The target is the RNA-binding protein Hfq from an unclassified member of the Acidobacteriota.

Target sequence: MNEARPKNPNERPAEAVQDDFLNRLRREQTPVTVLLTDGSRLAGRVKSFDRFSILLESQGQEQLLFKHAIASIAPSPTKAT

Starting nanobody, numbered sequentially along the chain: QVQLQESGGGLVQAGGSLRLSCAASEHTSNFFFMGWFRQAPGKEREFVAAINWSGDSTYYADSVKGRFTISRDNAKRTQYLQMSSLKPEDTAVYYCAALGYFLNGLSERAAHYWGQGTQVTVSS

Structure prediction before any mutation:
């Protein structure tokens, strides 16, 4: 479907686009900020992911995050210069 | 630290049009989604529109579909909300938001940064 039809706010981006985004973050080891649905913020790097979860690494510690608990992910700002 | 600055709000007659702009300060990471939320007096802040960084995916609340158009110019670090066929119920403070890549629907919880808001008032 290539209709440029607007999407509802409950729709998620296409799964392939999500995979491309997460793969790039993982490959490049981009520092990210993760906002959880409960309002928490986490910082780290994407180590791996599958359809349902993301493994976030920070300072050698790993934590498994379920995607349904994540509101959004963005690259962290690089250090200010 | 990303700062977002809205502009273009004001008073307009019903049926009229306004274009809101939101510029990001200095060196910002490109957020995959940028968006607008609004809050009318006594109500919760509600989603209005969002757009991905390439511009090929747009999202609208049902109440604004067909009347509002979101766009962005990444070279200028700016997004726009063109509002047409405005109604008194569109009266609100409009907030620009830098959203991350959202995974569970668009909500204000997905916003990493917020602007300070710009008032839009639609008179009957």
């Amino acid at each position: 479907m290539n209709e440029a039809r607007p999407k509802n706010p409950n729709e998620r981006p296409a799964e392939a686009v999500q995979d491309d985004f997460l793969n790039r973050l993982r490959r490049e080891q981009t520092p990210v900020t993760v906002l959880l649905t409960d309002g928490s913020r986490l910082a780290g790097r994407v180590k791996s992911f599958d359809r349902f979860s993301i493994l976030l690494e920070s300072q050698g510690q790993e934590q498994l995050l379920f995607k349904h608990a994540i509101a959004s992910i963005a690259p962290s700002p690089t250090k200010a210069t | 630290q990303v700062q977002l600055q809205e502009s273009g709000g004001g008073l307009v007659q019903a049926g009229g049009s306004l274009r809101l702009s939101c510029a990001a300060s200095e060196h910002t990471s490109n957020f995959f989604f940028m968006g607008w939320f609004r809050q009318a007096p006594g109500k919760e802040r509600e989603f209005v529109a969002a757009i991905n960084w390439s511009g090929d995916s747009t999202y609208y609340a049902d109440s604004v579909k067909g009347r509002f158009t979101i766009s962005r110019d990444n070279a200028k670090r700016t997004q726009y909300l063109q509002m047409s066929s405005l109604k008194p119920e569109d009266t609100a403070v409009y907030y620009c938001a830098a959203l991350g890549y959202f995974l569970n629907g668009l909500s204000e919880r997905a916003a990493h940064y917020w602007g300070q808001g710009t008032q839009v008032t639609v008179s009957s």

None of these binders has been made or tested, so every structure and binding effect here is a prediction.

Q: Is predicted binding impaired by L103H?

A: Yes, severely. In the starting nanobody, L103 of CDR3 nestles against the target's K67, I70 and I73 and forms a backbone hydrogen bond with A71. With histidine there, no reliable binding pose emerges. A polar ring probably suits this greasy spot poorly. The starting design remains the parent sequence.

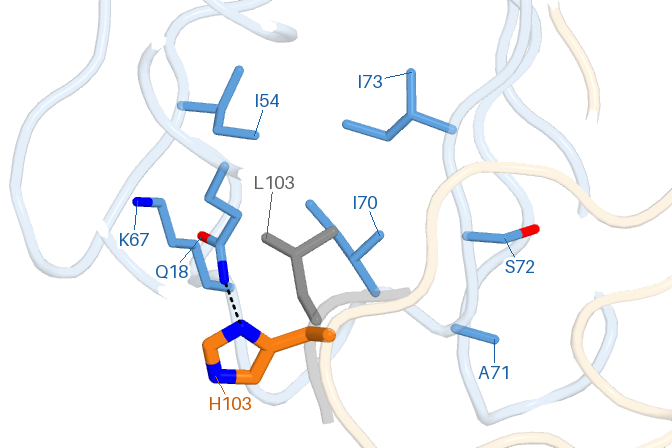
L103H near the target's K67, I70 and I73, with the old side chain in gray, the new one in orange and target residues in blue. In every panel, a dashed line is a polar contact in that particular model; a bond that most other predictions lack is treated as absent in the text.

Q: What is the expected effect of Y101L on binding?

A: It is expected to enhance binding. Like the tyrosine, leucine at this CDR3 position touches the target's P13, Q18 and F21 and pairs its backbone with I73. It gives up V17 and a hydrogen bond to the Q18 backbone, but gains nonpolar contact with L22 and I73. The pose shifts, bringing the binder's F32 against the target's P75. Leucine seems to fit better between the target's helix and strand, and this candidate becomes the parent sequence.

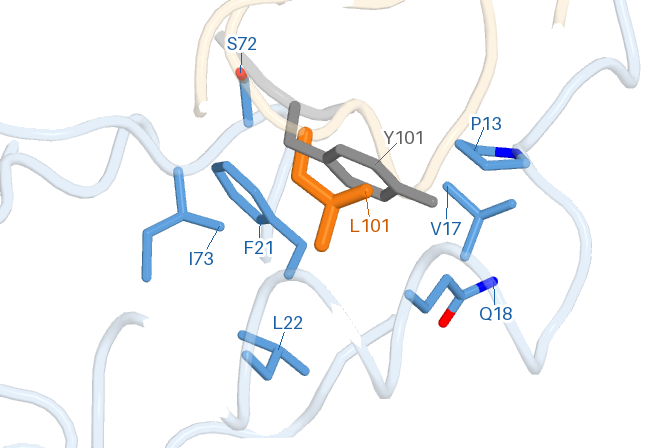
Y101L among the target's Q18, F21, L22 and I73.

Q: Give me a call on F33A: keep, cut, or indifferent?

A: Cut; predicted binding worsens sharply. F33 in CDR1 rests on the target's P13, and alanine makes no lasting contact. The pose moves, and the binder's L101 loses P13 too. The ring may help hold the binding loops in place as well as touching the proline.

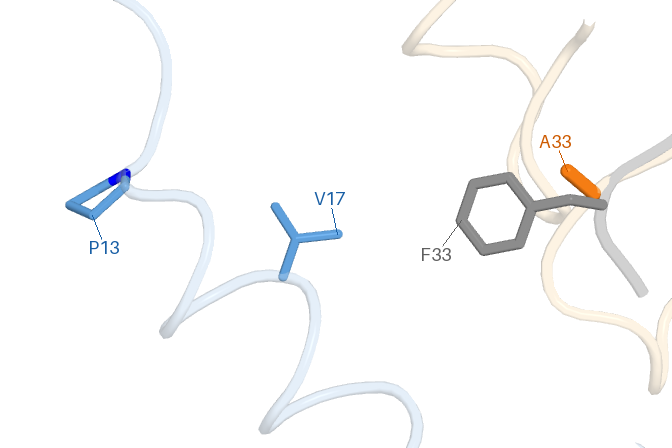
F33A with the target's P13 and V17.

Q: Is the G100R variant predicted to strengthen or weaken binding?

A: It is predicted to weaken it greatly. G100 in CDR3 just grazes the target strand at S72, I73 and A74, and the arginine variant has no dependable pose. There may be no room for a long, charged side chain right beside the backbone pairing of the binder's L101.

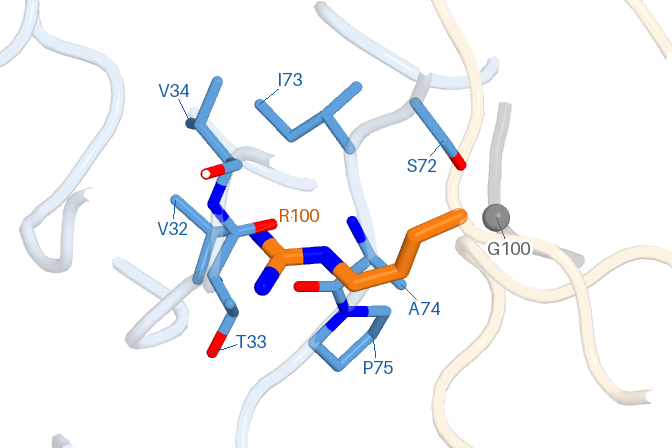
G100R laid onto the parent's pose, near the target's S72, I73 and A74.

Q: Do G100V and G105L together impair predicted binding?

A: Yes, badly. In the parent sequence, the binder's G100 lies by the target strand and its G105 makes a backbone hydrogen bond with the target's E11. Replacing both leaves no convincing complex. Glycine allows close approaches and unusual backbone angles, which CDR3 may need, though either edit could be responsible.

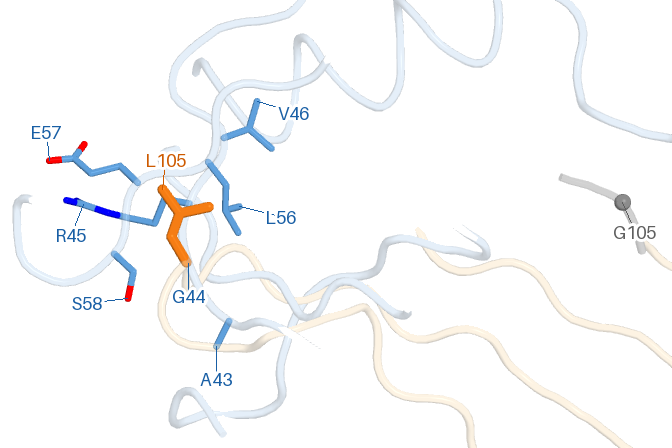
G105L laid onto the parent's pose, with target residues A43 to V46 and L56 to S58.

Q: What should we expect from F32Y?

A: Essentially no change in predicted binding. F32 in CDR1 lies against the target's A74 and P75. Tyrosine meets V17 and F21 on the helix instead, while the binder's F31 picks up A74. One nonpolar patch appears to substitute for another, and the parent sequence stays.

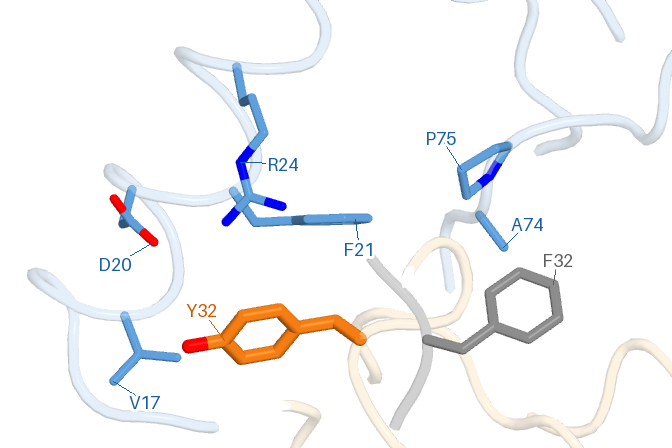
F32Y with the target's V17, F21, A74 and P75.

Q: Keep, cut, or indifferent on F31R with L103I?

A: Cut; predicted binding worsens. F31 in CDR1 covers the target's F21, R24, L25 and P75, whereas arginine holds only P75. In CDR3, isoleucine keeps the target's K67, I70 and A71 and adds a backbone hydrogen bond to R12, but loses Q18. Trading a well-seated ring for a positive charge near R24 is a plausible cause, although the edits are not separated.

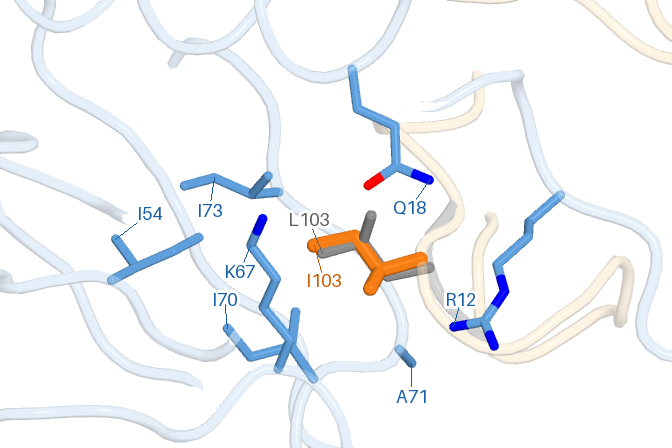
L103I near the target's R12, Q18, K67 and I70.

Q: Is F102R predicted to strengthen or weaken binding?

A: To weaken it, by a wide margin. F102 in CDR3 lies along E11, R12 and P13 in the target's N-terminal loop. With arginine, the nanobody finds no trustworthy pose. Despite the charged residues nearby, this site seems to favor a flat, nonpolar surface.

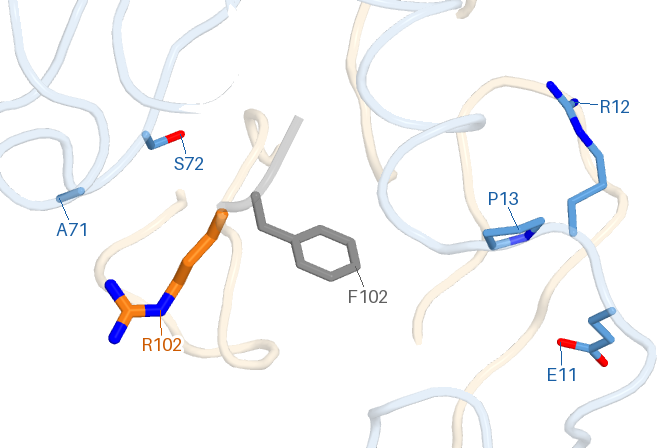
F102R beside the target's E11, R12 and P13.

Q: Is modelled binding impaired by N104E plus G105Y?

A: Yes, heavily. N104 in CDR3 hydrogen-bonds to the target backbone at K67, H68 and I70, around the end of a short helix. Glutamate cannot donate hydrogen bonds as the amide does, and it retains only a touch on H68. Tyrosine loses the glycine's bond to the target's E11, and the binder's L103 lets go of A71. Both edits remove interactions, so both may contribute.

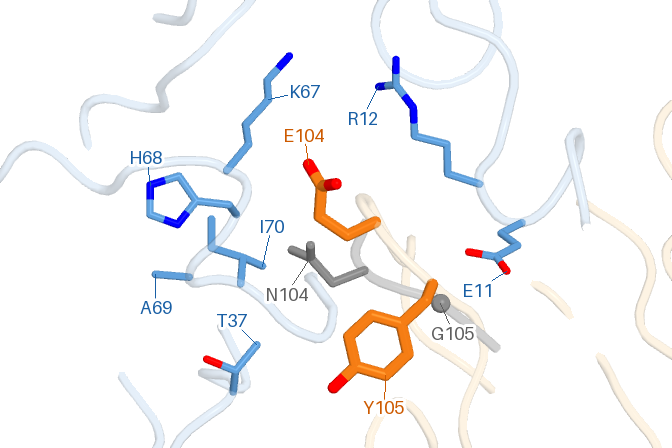
N104E and G105Y with the target's E11, K67, H68 and I70.

Q: What is the expected effect of G100L?

A: It is expected to diminish binding drastically. Where the binder's glycine skims the target's S72 to A74, leucine yields no credible pose. Since a nonpolar side chain fares as poorly as arginine, the likely problem is bulk or lost backbone freedom.

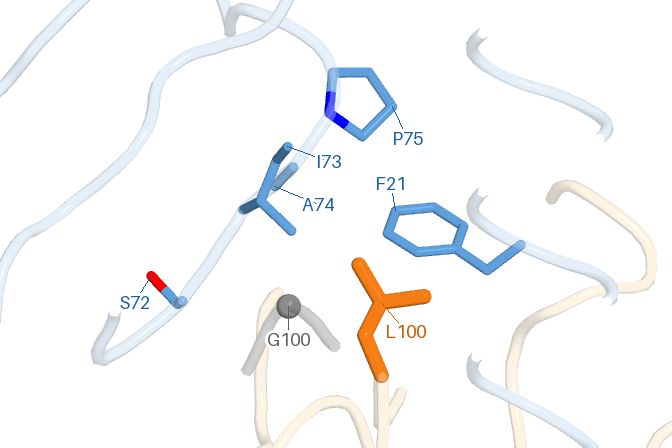
G100L near the target's F21 and the strand from S72 to P75.

Q: What's the call on N30G, L101Y and L103S together?

A: Cut; predicted binding falls steeply, and no reliable pose remains. N30 in CDR1 only brushes the target's R24, and L101Y restores the less favored tyrosine. Serine removes most of the side chain that L103 sets against the target's Q18, K67 and I70. That looks like the biggest loss, but this candidate cannot apportion the blame.

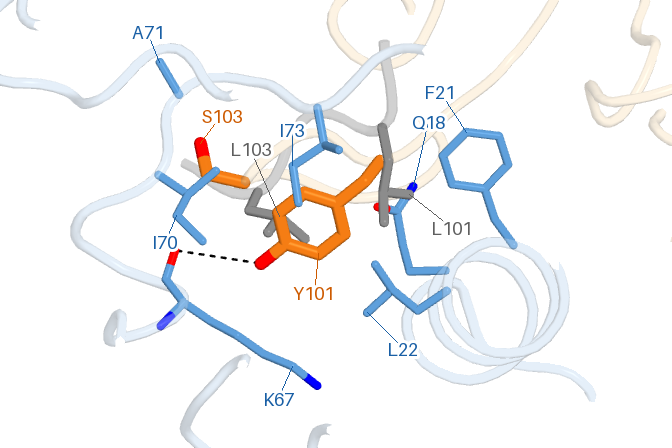
L101Y and L103S among the target's Q18, F21, L22, K67, I70 and I73.

Q: Does F32W strengthen or weaken predicted binding?

A: Neither; it stays about the same. Tryptophan sits against the target's A74 and P75 just as phenylalanine does. This CDR1 position seems to accept any of the large aromatics without rewarding extra size, so F32 stays.

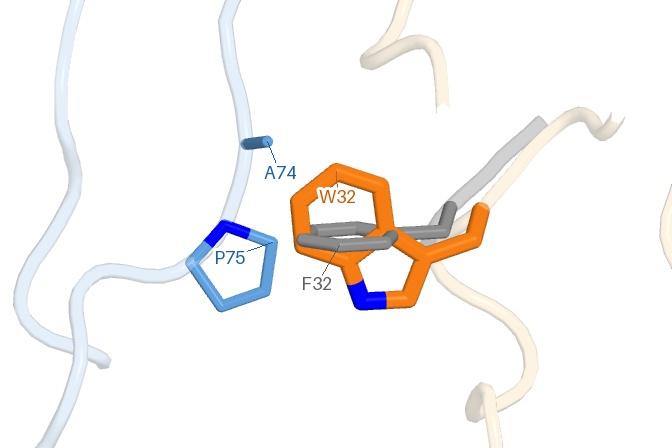
F32W beside the target's A74 and P75.

Q: Is predicted binding impaired by G100F with N104W?

A: Yes, profoundly. The binder's G100 gains a ring beside the target strand, and N104 loses the small amide that bonds to the target's K67, H68 and I70. No well-defined complex results. Crowding and lost hydrogen bonds are both reasonable explanations.

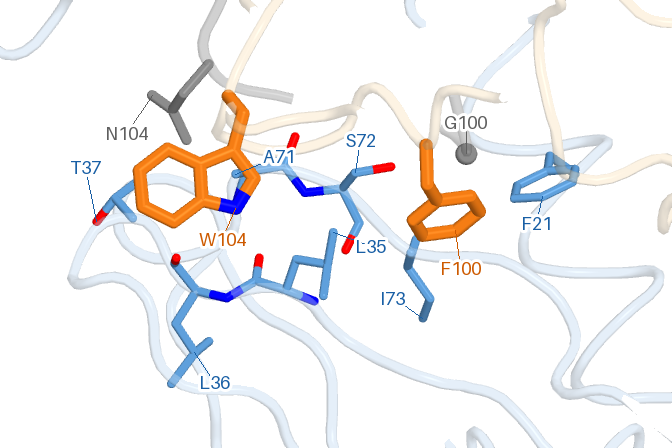
N104W and G100F laid onto the parent's pose, near the target's F21, L35 to T37 and A71 to I73.

Q: What effect should T28L and E108S have on binding?

A: They are expected to enhance it. Neither position 28 in CDR1 nor 108 in CDR3 touches the target consistently, before or after. Elsewhere, the binder's R109 gains contact with the target's T37, while its F33 loses P13. These small changes don't explain the improvement. Both edits go into the new parent sequence.

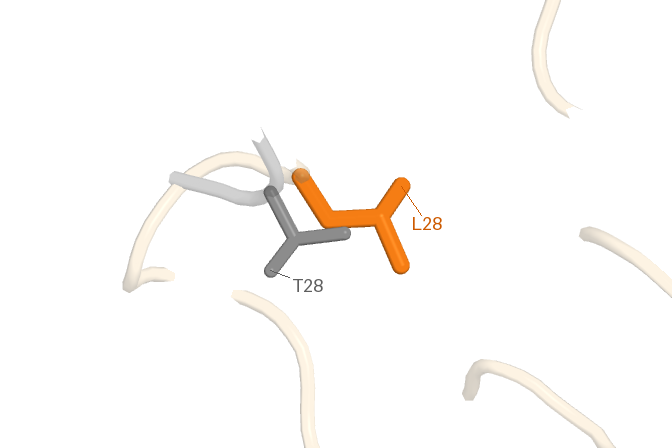
T28L, with no target residue close enough to be drawn.

Q: Keep, cut, or indifferent on N30G with A110T?

A: Cut; predicted binding worsens. In the current parent sequence, the binder's N30 hydrogen-bonds to the target's R24, and glycine loses that link. Threonine at 110 in CDR3 keeps the backbone bond to the target's S72 and adds contact with A71 and S72. The binder's T58, Y59 and Y60 also engage the target's P6 and K7. Losing the asparagine may outweigh those gains.

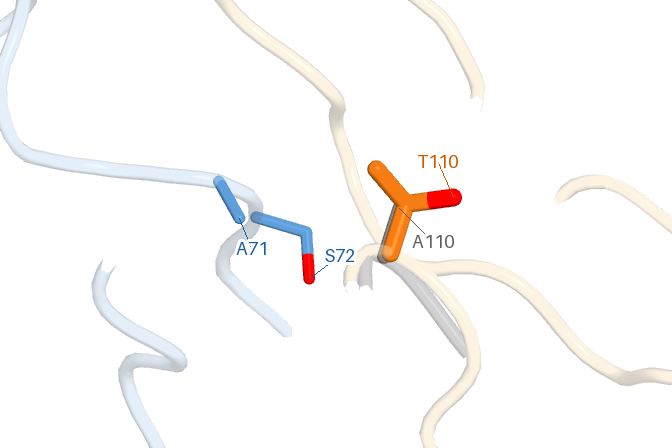
A110T beside the target's A71 and S72.

Q: Are L99I, A110T and Y113F together predicted to strengthen or weaken binding?

A: They are predicted to strengthen it. Position 99 stays out of contact, T110 again leans on the target's A71 and S72, and F113 settles against P77, which the tyrosine scarcely reached. The contacts with the target's P6 and K7 appear again, though the binder's N104 drops its bond to the H68 backbone. Added nonpolar contact with N30 intact may explain the gain, but no single edit can claim it. All three CDR3 edits join the parent sequence.

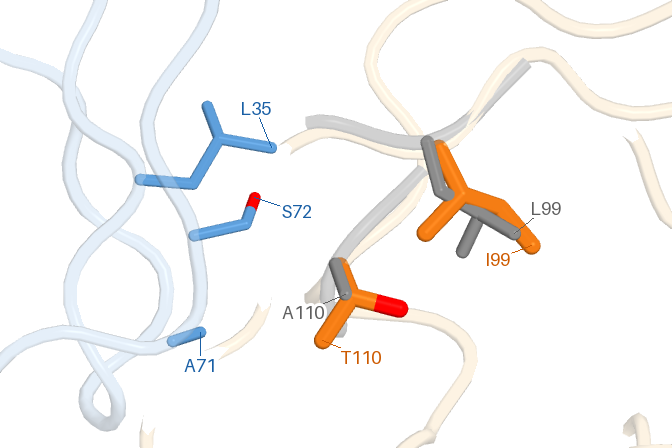
A110T and L99I with the target's L35, A71 and S72.

Q: Do L101N and R109N impair modelled binding?

A: Yes, severely. The binder's L101 fills the space by the target's F21, L22 and I73, while R109 lies along T37 and D38 and bonds to the T37 backbone. With asparagine at both, no pose can be trusted. The first edit probably puts a polar group in a greasy site, and the second shortens the reach and removes a charge near acidic D38.

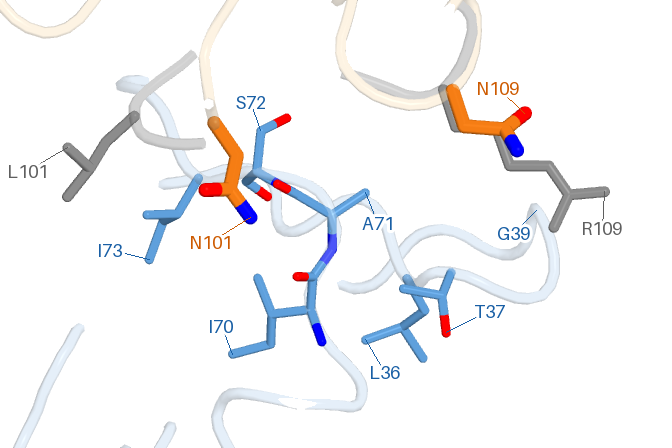
L101N and R109N laid onto the parent's pose, near the target's T37, G39 and I70 to I73.

Q: What is the expected effect of L103S on its own?

A: It is expected to diminish binding greatly. Serine keeps a backbone hydrogen bond to the target's R12 but loses the leucine's contacts with Q18, K67 and I70, along with the backbone bond to A71. The binder's N104 also comes away from H68. As with histidine, the result suggests that this site needs a sizeable aliphatic side chain.

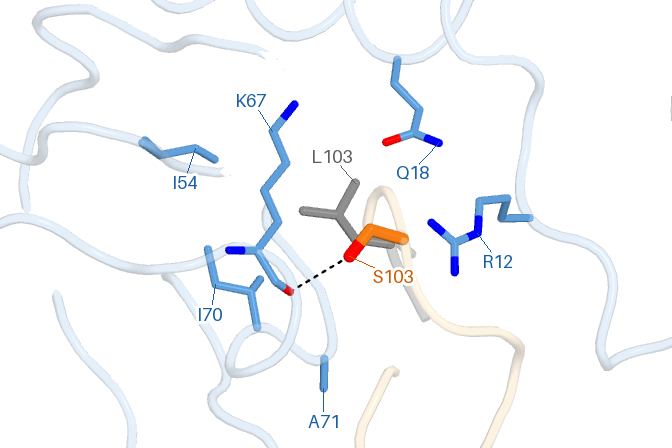
L103S near the target's R12, Q18, K67, I70 and A71.

Q: What's the call on H112I?

A: Cut; predicted binding drops sharply. H112 in CDR3 spans the target's strands, touching T33, L35, S72, I73 and A74 and hydrogen-bonding to S72. Isoleucine keeps only L35 and A74. A flat ring with a polar nitrogen apparently matches this mixed surface better than a branched hydrocarbon.

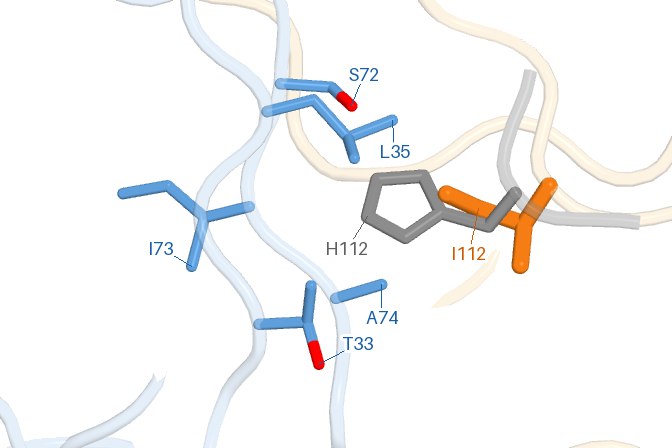
H112I with the target's T33, L35, S72, I73 and A74.

The best design overall carries T28L, L99I, Y101L, E108S, A110T and Y113F. It is predicted to bind far better than the starting nanobody, with a confidently modelled interface.

Final sequence: QVQLQESGGGLVQAGGSLRLSCAASEHLSNFFFMGWFRQAPGKEREFVAAINWSGDSTYYADSVKGRFTISRDNAKRTQYLQMSSLKPEDTAVYYCAAIGLFLNGLSSRTAHFWGQGTQVTVSS

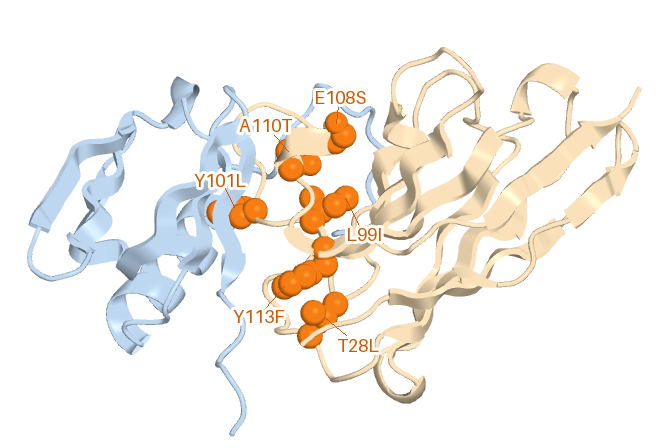
The final complex, with the target in pale blue, the binder in pale orange and side chains that differ from the start as orange spheres.

The predictions favor a binder whose CDR3 pairs its backbone with the target strand at A71 to I73 and anchors itself with aliphatic side chains. Leucine at 101 suits the target's F21, L22 and I73, and leucine at 103 suits Q18, K67 and I70. Around them, the preferred polar groups are N104 for the target backbone at K67 and I70, H112 for S72, and probably R109 for T37 and N30 for R24.

Aromatic rings suit the surrounding surfaces: the binder's F102 by the target's R12 and P13, F31 by F21 and L25, and F32 by A74 and P75, where tyrosine or tryptophan does about as well. F33 is worth keeping, though it makes no steady contact in the final design. L28, I99, S108, T110 and F113 are favored only in the combinations tried.

The predictions argue against any side chain in place of G100, polar residues at 103, arginine at 102, alanine at 33 and isoleucine at 112. On weaker evidence from combined edits, they also discourage replacing G105 or putting a polar residue at 101.